Side-chain edits in a minibinder against a PadR family transcriptional regulator

The target is a PadR family transcriptional regulator from the Terrabacteria group.

Target sequence: MSLKHAILGFLSFAPFSGYDLKKAFDNSVQHFWPANQSQIYRTLAELDEQGFVKKEIVERDERLDMKIYSITKAGRSELHQWLTSPLPERDEREPFLIQVYFSGLLTDEEVLNLFNQKLKETEERLAVYETVYQMIQNTPPSIEDKRAIFFSILTLEAGYINTQSIAEWLESAIARIKNKKYKINIGNS

Starting binder sequence: SPKKMLIELFYFFYFVQILFRMRQLQDELEAKADGEEDEDKVQIYLYKTLRKEMKKHDAALDEALRQ

The two are predicted to dock like this:
Amino acid sequence: MSLKHAILGFLSFAPFSGYDLKKAFDNSVQHFWPANQSQIYRTLAELDEQGFVKKEIVERDERLDMKIYSITKAGRSELHQWLTSPLPERDEREPFLIQVYFSGLLTDEEVLNLFNQKLKETEERLAVYETVYQMIQNTPPSIEDKRAIFFSILTLEAGYINTQSIAEWLESAIARIKNKKYKINIGNS
Amino acid sequence: SPKKMLIELFYFFYFVQILFRMRQLQDELEAKADGEEDEDKVQIYLYKTLRKEMKKHDAALDEALRQ
């Protein structure tokens, strides 16, 4: 289960409370793997039972204690095994492709409105990726590990390239519909 | 919203840098730890350091989202 390994991933960098772990998810992997507080605590309990994490109580002022979770050597080995293993095929849901599949039920005007709205959203997303990258380039990094920075930005690059491909696909499909050329381009464009 | 996405992605990449600084600190301190008690003290120190860094990051993000 990917939630287990995302938690082990964060814990490989530092110990976390369950609360701080939820905030780490919100600031990082929520785009890939949303998780609520109860899922995180349930998974931490499973990881503790498996010996992949251990918990400690940290004294706080007054009566409130906080549990922190640390990765074990066994947990690091489990994470390493997962990081080096190929993933199974995934079940991806894409509601827009369902809309495209059934667009034969629509007039061309209705389809063009739908596709142009999606293209506008896609172009806005491209602009966000470009802006974020420019801001990163103009801000000195807080670490000097170029390799670590590369992998962190590589996910942004994947998002940009995929979004660019969607925009190109929509532009081509819109042009064909406008010209009433209902032809498919696979392999040779 | 595009502004919210921009702010979240920008701070996302700076949060990753906090994690790598913490991992380097963890490796250095664990290499010097002697025995189980020293290891526990290292973990508590790392947690307190992480919390301090995350509090600063969360405050900056919240301020950016309010603007």
């Amino acid at each position: 289960m990917s939630l287990k390994h995302a938690i082990l991933g964060f814990l490989s960098f530092a110990p976390f409370s369950g609360y701080d772990l939820k905030k780490a998810f919100d600031n990082s992997v929520q785009h890939f793997w949303p998780a609520n507080q109860s899922q995180i605590y349930r998974t931490l309990a499973e990881l503790d039972e498996q010996g992949f994490v251990k918990k400690e109580i940290v004294e706080r002022d007054e009566r409130l204690d906080m549990k922190i979770y640390s990765i074990t050597k066994a947990g690091r080995s489990e994470l390493h095994q997962w990081l080096t293993s190929p993933l199974p095929e995934r079940d991806e849901r894409e509601p827009f492709l369902i809309q495209v599949y059934f667009s034969g039920l629509l007039t061309d005007e209705e389809v063009l409105n739908l596709f142009n709205q999606k293209l506008k959203e896609t172009e806005e997303r491209l602009a966000v990726y470009e802006t974020v990258y420019q801001m990163i380039q103009n801000t000195p990094p807080s670490i000097e590990d170029k390799r670590a920075i590369f992998f962190s930005i590589l996910t942004l690059e994947a998002g940009y390239i995929n979004t660019q491909s969607i925009a190109e696909w929509l532009e081509s499909a819109i042009a064909r519909i406008k010209n009433k050329k209902y032809k498919i381009n696979i392999g040779n464009s | 919203s595009p502004k919210k996405m921009l702010i979240e992605l920008f701070y996302f990449f700076y949060f990753v840098q906090i994690l790598f600084r913490m991992r380097q600190l963890q490796d250095e301190l664990e290499a010097k730890a002697d025995g189980e008690e020293d290891e526990d003290k290292v973990q508590i120190y790392l947690y307190k350091t992480l919390r301090k860094e995350m509090k600063k990051h969360d405050a900056a993000l919240d301020e950016a989202l309010r603007q």

All structures and binding effects described here are computed predictions, and none has been measured.

Round 1 makes Phe10Ile in the binder's first helix, where the phenylalanine rests on target Met135. Predicted affinity is essentially unchanged, so the starting design remains the incumbent. Isoleucine meets the same methionine, suggesting that this hydrophobic contact does not need a ring.

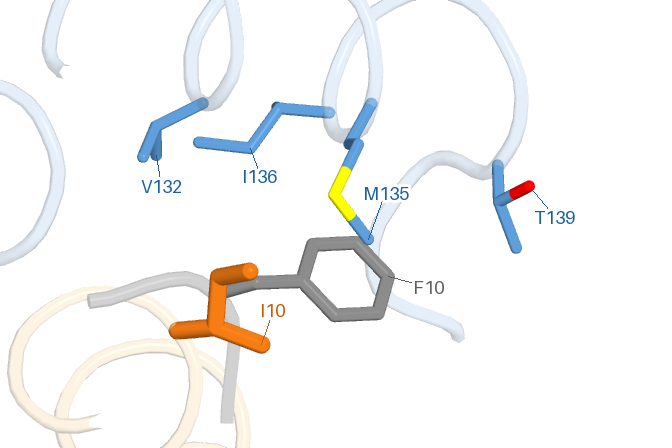
Phe10Ile near target Val132, Met135, Ile136 and Thr139, with the old side chain gray, the new one orange and target residues blue. Each close-up shows one of several predicted models, with close polar atoms joined by dashes; the discussion ignores those that don't recur across predictions.

Round 2 tests Phe15Thr, replacing a first-helix ring that lies against target Phe10, Ala24 and Ser28. Predicted affinity decreases, and the edit is dropped. Threonine only grazes target Asn27, and neighboring binder Tyr14 loses its hydrogen bond to the backbone of target Thr139. A small polar side chain probably cannot fill the space the ring occupies.

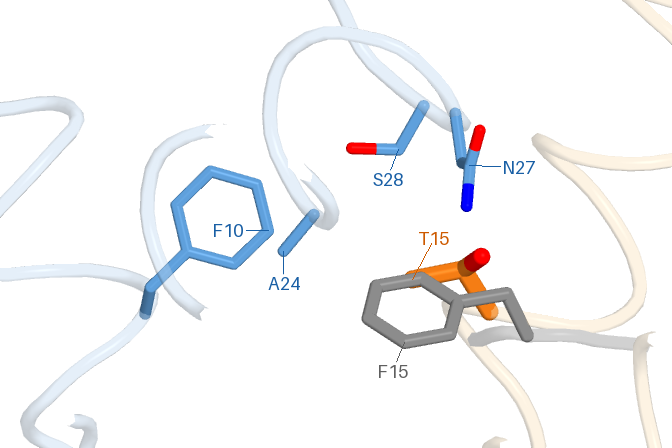
Phe15Thr with target Phe10, Ala24, Asn27 and Ser28.

Round 3 combines Phe12Thr + His57Thr. Binder Phe12 touches target Ser28, while His57, in the binder's second helix, has no lasting target contact. With predicted affinity about level, the incumbent stays. The new Thr12 hydrogen bonds to the backbone of target Ser28, and Thr57 remains unengaged. The polar bond may compensate for the lost ring contact.

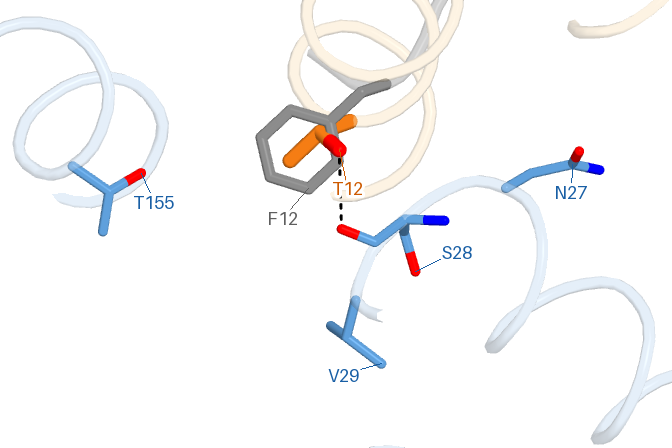
Phe12Thr with target Asn27, Ser28, Val29 and Thr155.

Round 4 pairs Phe20His + Asp40Arg. In the first helix, Phe20 contacts target Phe13, Ile143 and Ala148. In the second, Asp40 forms a salt bridge with target Lys54 but lies near the negative target Glu56. Predicted affinity increases, and this variant becomes the incumbent. His20 retains target Phe13 and Ala148, while Arg40 forms a salt bridge with target Glu56 and a hydrogen bond to the backbone of target Ile57. Turning repulsion into attraction is a plausible cause, although the two edits are not separated here.

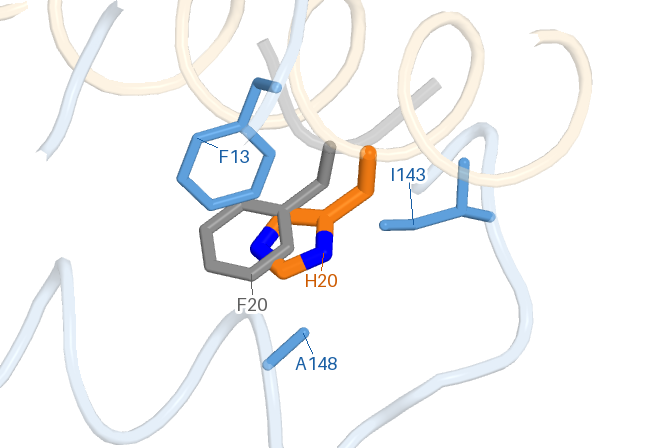
Phe20His with target Phe13, Ile143 and Ala148.

Round 5 introduces Phe13Tyr + Tyr47Leu. The binder's first-helix Phe13 sits among target Ile136, Ile149 and Ile153. Its second-helix Tyr47 covers target Pro15, Phe16, Ser17, Met66 and Ile68 and hydrogen bonds to target Asp20. The pair decreases predicted affinity and is set aside. Tyr13 gains a hydrogen bond to the backbone of target Thr139 but leaves Ile149, and Leu47 keeps only target Phe16, Met66 and Ile68. Altered packing at either site could be responsible.

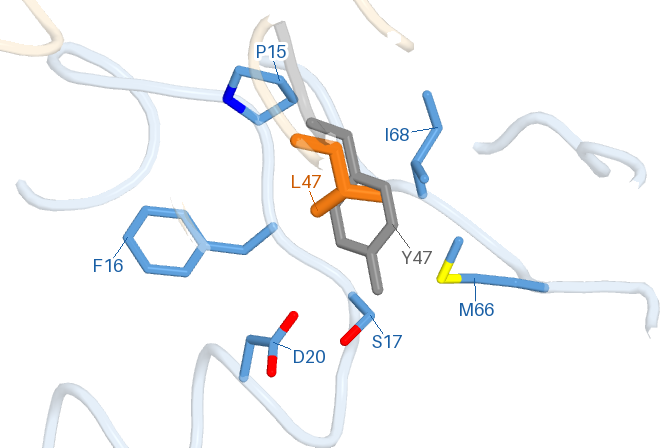
Tyr47Leu with target Pro15, Phe16, Ser17, Asp20, Met66 and Ile68.

Round 6 makes Tyr47Ser alone, removing the same broadly packed ring and its bond to target Asp20. Predicted affinity holds steady, and the incumbent keeps tyrosine. Serine reaches just target Pro15 and Ile68, while binder His20 and Arg51 pick up target Ile143 and Asp20, respectively. The ring appears dispensable despite its extensive contacts, so its loss alone is unlikely to explain round 5.

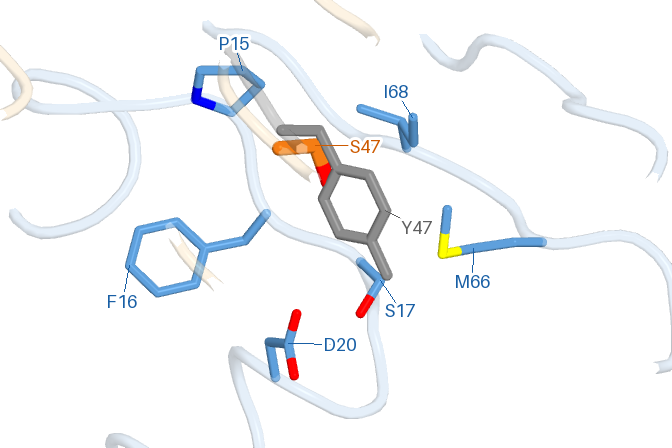
Tyr47Ser with target Pro15, Phe16, Ser17, Asp20, Met66 and Ile68.

Round 7 tests Phe10Ile + Gln26Arg in the first helix. Binder Phe10 leans on target Met135, and Gln26 hydrogen bonds to the backbone of target Ser12. There is no appreciable change in predicted affinity, and neither edit is kept. Ile10 preserves the methionine contact, while Arg26 bonds to the backbone of target Leu11, near the positive target Arg76. One backbone bond seems to substitute for another, with no evident net cost from the like charges.

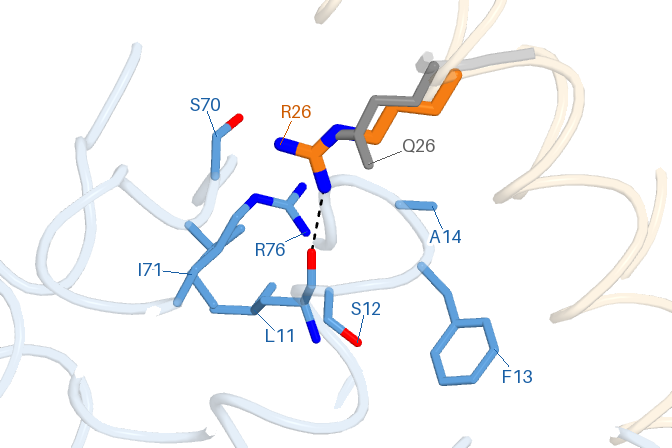
Gln26Arg with target residues including Leu11, Ser12 and Arg76.

Round 8 combines His20Tyr + Gln43Phe. Binder His20 touches target Phe13 and Ala148, and Gln43, in the second helix, hydrogen bonds to target Ser70. Predicted affinity stays about the same, leaving the incumbent in place. Tyr20 adds target Ile143, and Phe43 spreads across target Pro15, Glu56, Ile68 and Ser70. The extra packing may be offset by the lost hydrogen bond and by binder Tyr47 withdrawing from target Phe16 and Ser17.

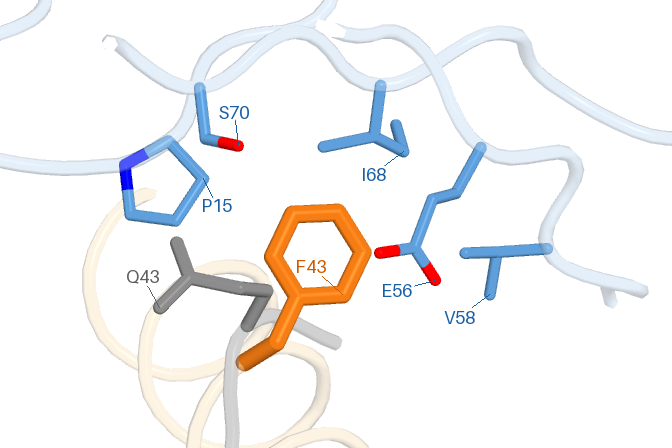
Gln43Phe with target Pro15, Glu56, Val58, Ile68 and Ser70.

Round 9 makes Phe15Ile + Tyr47Arg. In the incumbent, Phe15 meets target Phe10, Phe16 and Ala24, and Tyr47 spans the patch around target Pro15, Met66 and Ile68. Predicted affinity decreases sharply, and both edits are discarded. Ile15 retains only target Ala24, and Arg47 only target Ile68. As with threonine, losing aromatic packing at position 15 is a likely cost, though a charge on the largely nonpolar patch may add to it.

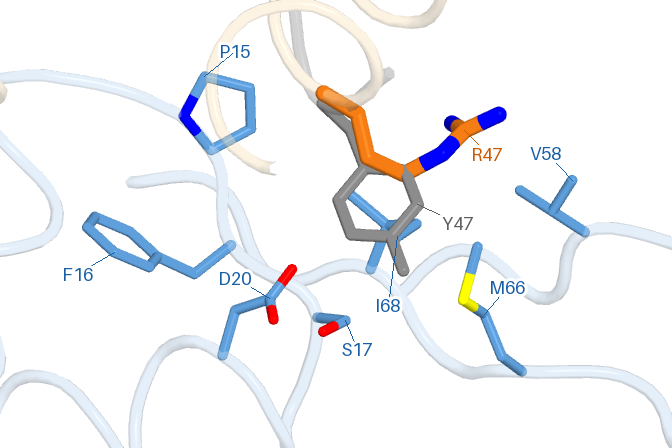
Tyr47Arg with target residues including Pro15, Phe16, Asp20, Met66 and Ile68.

Round 10 pairs Leu6Phe + Leu50Ser. Early in the first helix, Leu6 contacts target Thr131, Val132 and Met135, while second-helix Leu50 rests on target Phe16. A large decrease in predicted affinity follows, so the incumbent stands. Phe6 keeps the same partners, but Ser50 loses target Phe16 and merely brushes Ala14 and Pro15. Uncovering that hydrophobic ring is the likelier cause, although the added bulk at binder position 6 cannot be excluded.

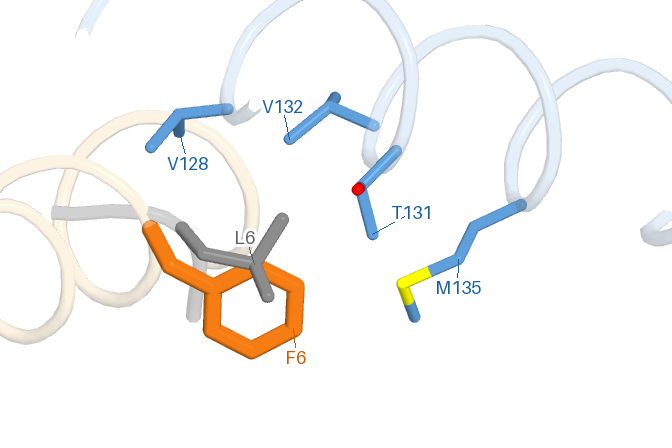
Leu6Phe with target Val128, Thr131, Val132 and Met135.

Round 11 tests Leu61Lys, late in the second helix, where leucine makes only glancing contact with target Asn27. The edit increases predicted affinity and enters the incumbent. Lysine hydrogen bonds to that asparagine, and its flexible chain and amino group probably suit this polar spot better. Farther away, binder Pro2 and Leu6 gain contacts with target Glu124 and Val128, and binder His20 bonds to the backbone of target Ala148.

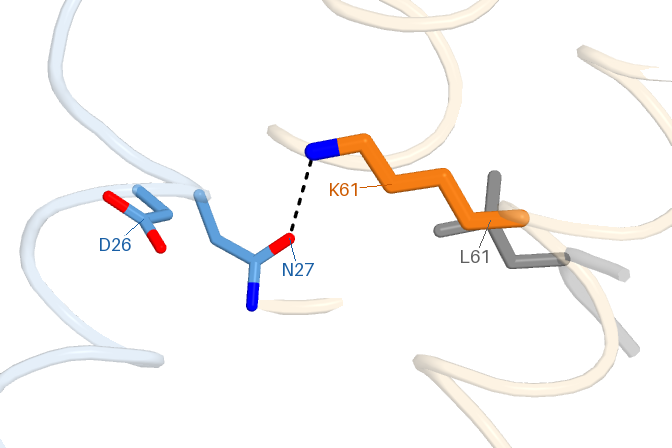
Leu61Lys with target Asp26 and Asn27.

Round 12 introduces Glu8Tyr + Leu19Phe in the first helix. Glu8 has no stable target partner, and Leu19 lies against target Phe10 and Phe13. Predicted affinity decreases, and the incumbent is retained. Tyr8 reaches target Asn27, Gln30 and His31, hydrogen bonding to the latter two, and Phe19 adds target Phe16. Although binder Gln17 loses target Pro141, the contacts mostly grow and do not explain the result.

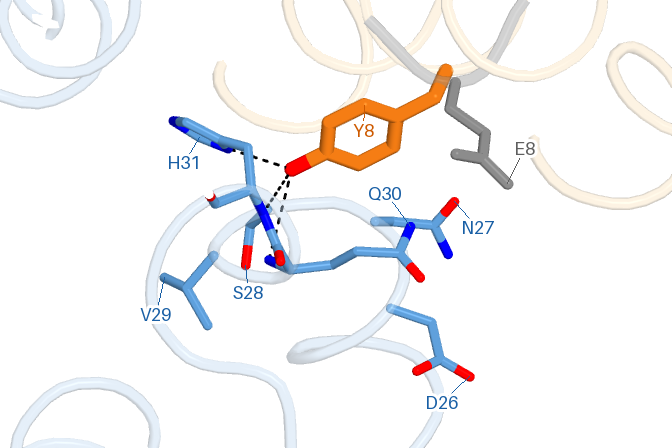
Glu8Tyr with the target stretch from Asp26 to His31.

Round 13 makes Arg51Tyr in the second helix, where the arginine presses against the like-charged target Arg60. Predicted affinity hardly moves, so arginine stays. Tyrosine keeps that contact without the charge, which suggests that the repulsion costs little overall.

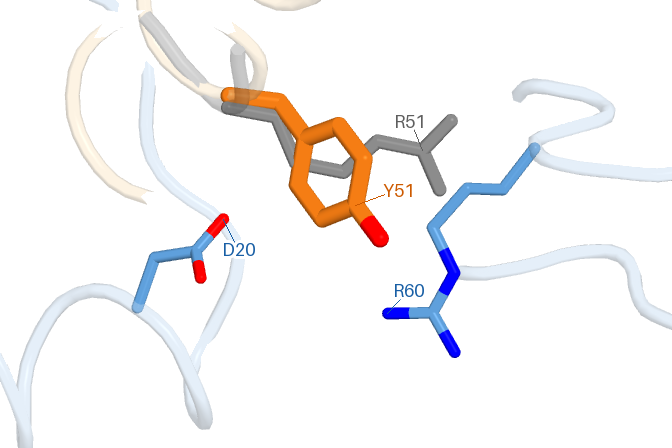
Arg51Tyr with target Asp20 and Arg60.

Round 14 combines Val16Ala + Arg40Asp. The binder's first-helix Val16 touches target Ser152, and its Arg40 pairs with target Glu56. The result is a decrease in predicted affinity, and neither edit is carried forward. Ala16 scarcely reaches the serine, while Asp40 regains target Lys54 but again lies near Glu56. This agrees with the charge preference inferred in round 4, though the shorter side chain at position 16 may also contribute.

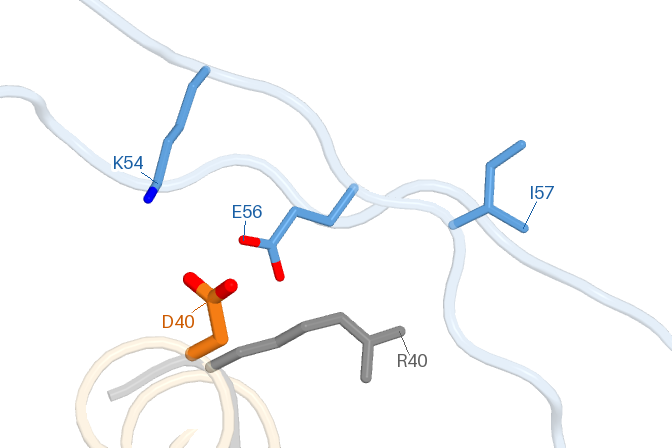
Arg40Asp with target Lys54, Glu56 and Ile57.

Round 15 tests Phe10Ile + Phe13Tyr. Binder Phe10 contacts target Met135, and binder Phe13, one turn along, contacts target Ile136 and Ile153. Predicted affinity increases, and both edits join the incumbent. Ile10 stays on the methionine. Tyr13 keeps both isoleucines, adds target Met135 and Pro141, and hydrogen bonds to the backbone of target Thr139. Since Phe10Ile is neutral alone in round 1, tyrosine is the likelier contributor. However, the same bond forms in round 5, so any benefit may depend on the accompanying residues.

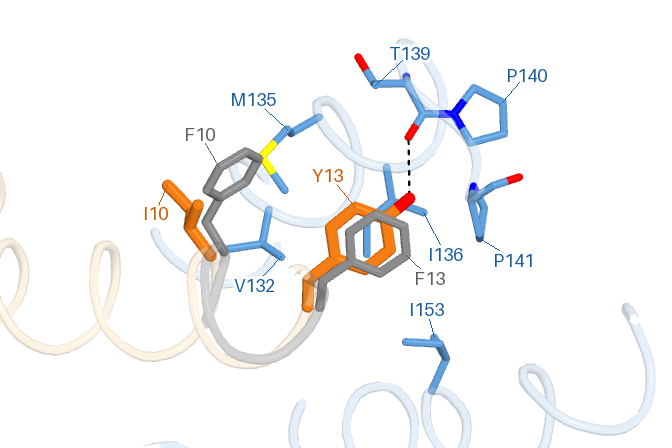
Phe10Ile + Phe13Tyr with target residues including Met135, Ile136, Thr139, Pro141 and Ile153.

Round 16 pairs Leu6Val + Leu9Pro in the first helix. Leu6 touches target Val128 and Thr131, and Leu9 sits against target Tyr129, Val132 and Leu156. Predicted affinity decreases steeply, and the pair is rejected. Val6 keeps only target Val128, and Pro9 only target Val132. Both shorter residues give up packing, and proline, which lacks a backbone amide hydrogen, may also destabilize the helix.

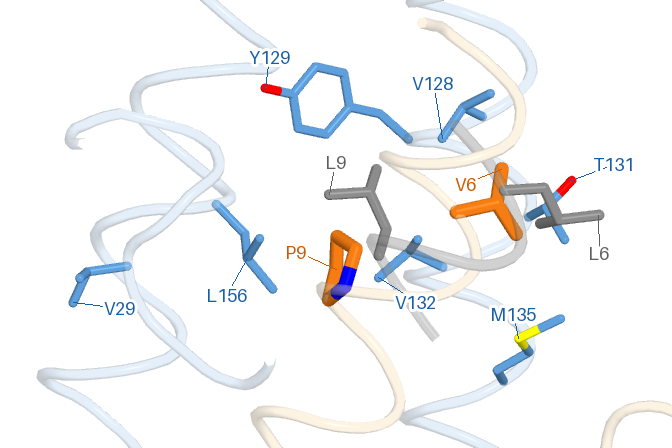
Leu6Val + Leu9Pro with target residues including Val128, Tyr129, Thr131, Val132 and Leu156.

The best design overall is the incumbent from round 15, carrying Phe10Ile + Phe13Tyr + Phe20His + Asp40Arg + Leu61Lys. Its predicted affinity is far higher than that of the start, and its interface is modelled with confidence.

Final binder sequence: SPKKMLIELIYFYYFVQILHRMRQLQDELEAKADGEEDERKVQIYLYKTLRKEMKKHDAAKDEALRQ

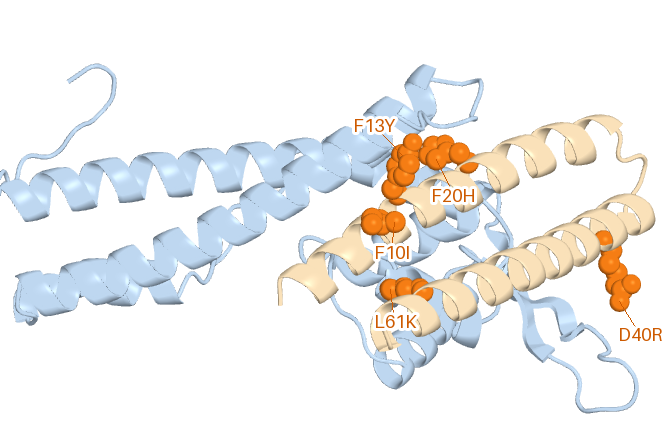
The final complex, with the target pale blue, the binder pale orange and side chains that differ from the start as orange spheres.

The predictions favor a hydrophobic binder face supported by well-matched polar contacts. The clearest single-edit evidence is for phenylalanine at binder position 15, beside target Ala24, and lysine at 61, bonding to target Asn27. Paired edits suggest keeping leucines at 6 and 9 against the target helix around Val128 and Val132, valine at 16 against target Ser152, and leucine at 50 over target Phe16. With the same caution, they favor arginine at 40 opposite target Glu56, accompanied by histidine at 20, and tyrosine at 13 reaching the backbone of target Thr139, accompanied by isoleucine at 10.

Binder positions 10, 12, 26, 43, 51 and 57 appear tolerant of the replacements tried, and 47 accepts serine, although leucine and arginine there occur only in pairs with lower predicted affinity. The predictions argue against smaller nonaromatic residues at 15 and, less directly, against a small polar residue at 50, an acid at 40 and proline within the first helix. They also give little reason to add bulky rings simply to enlarge the interface, since doing so at 8 and 19, or at 20 and 43, brings no predicted gain.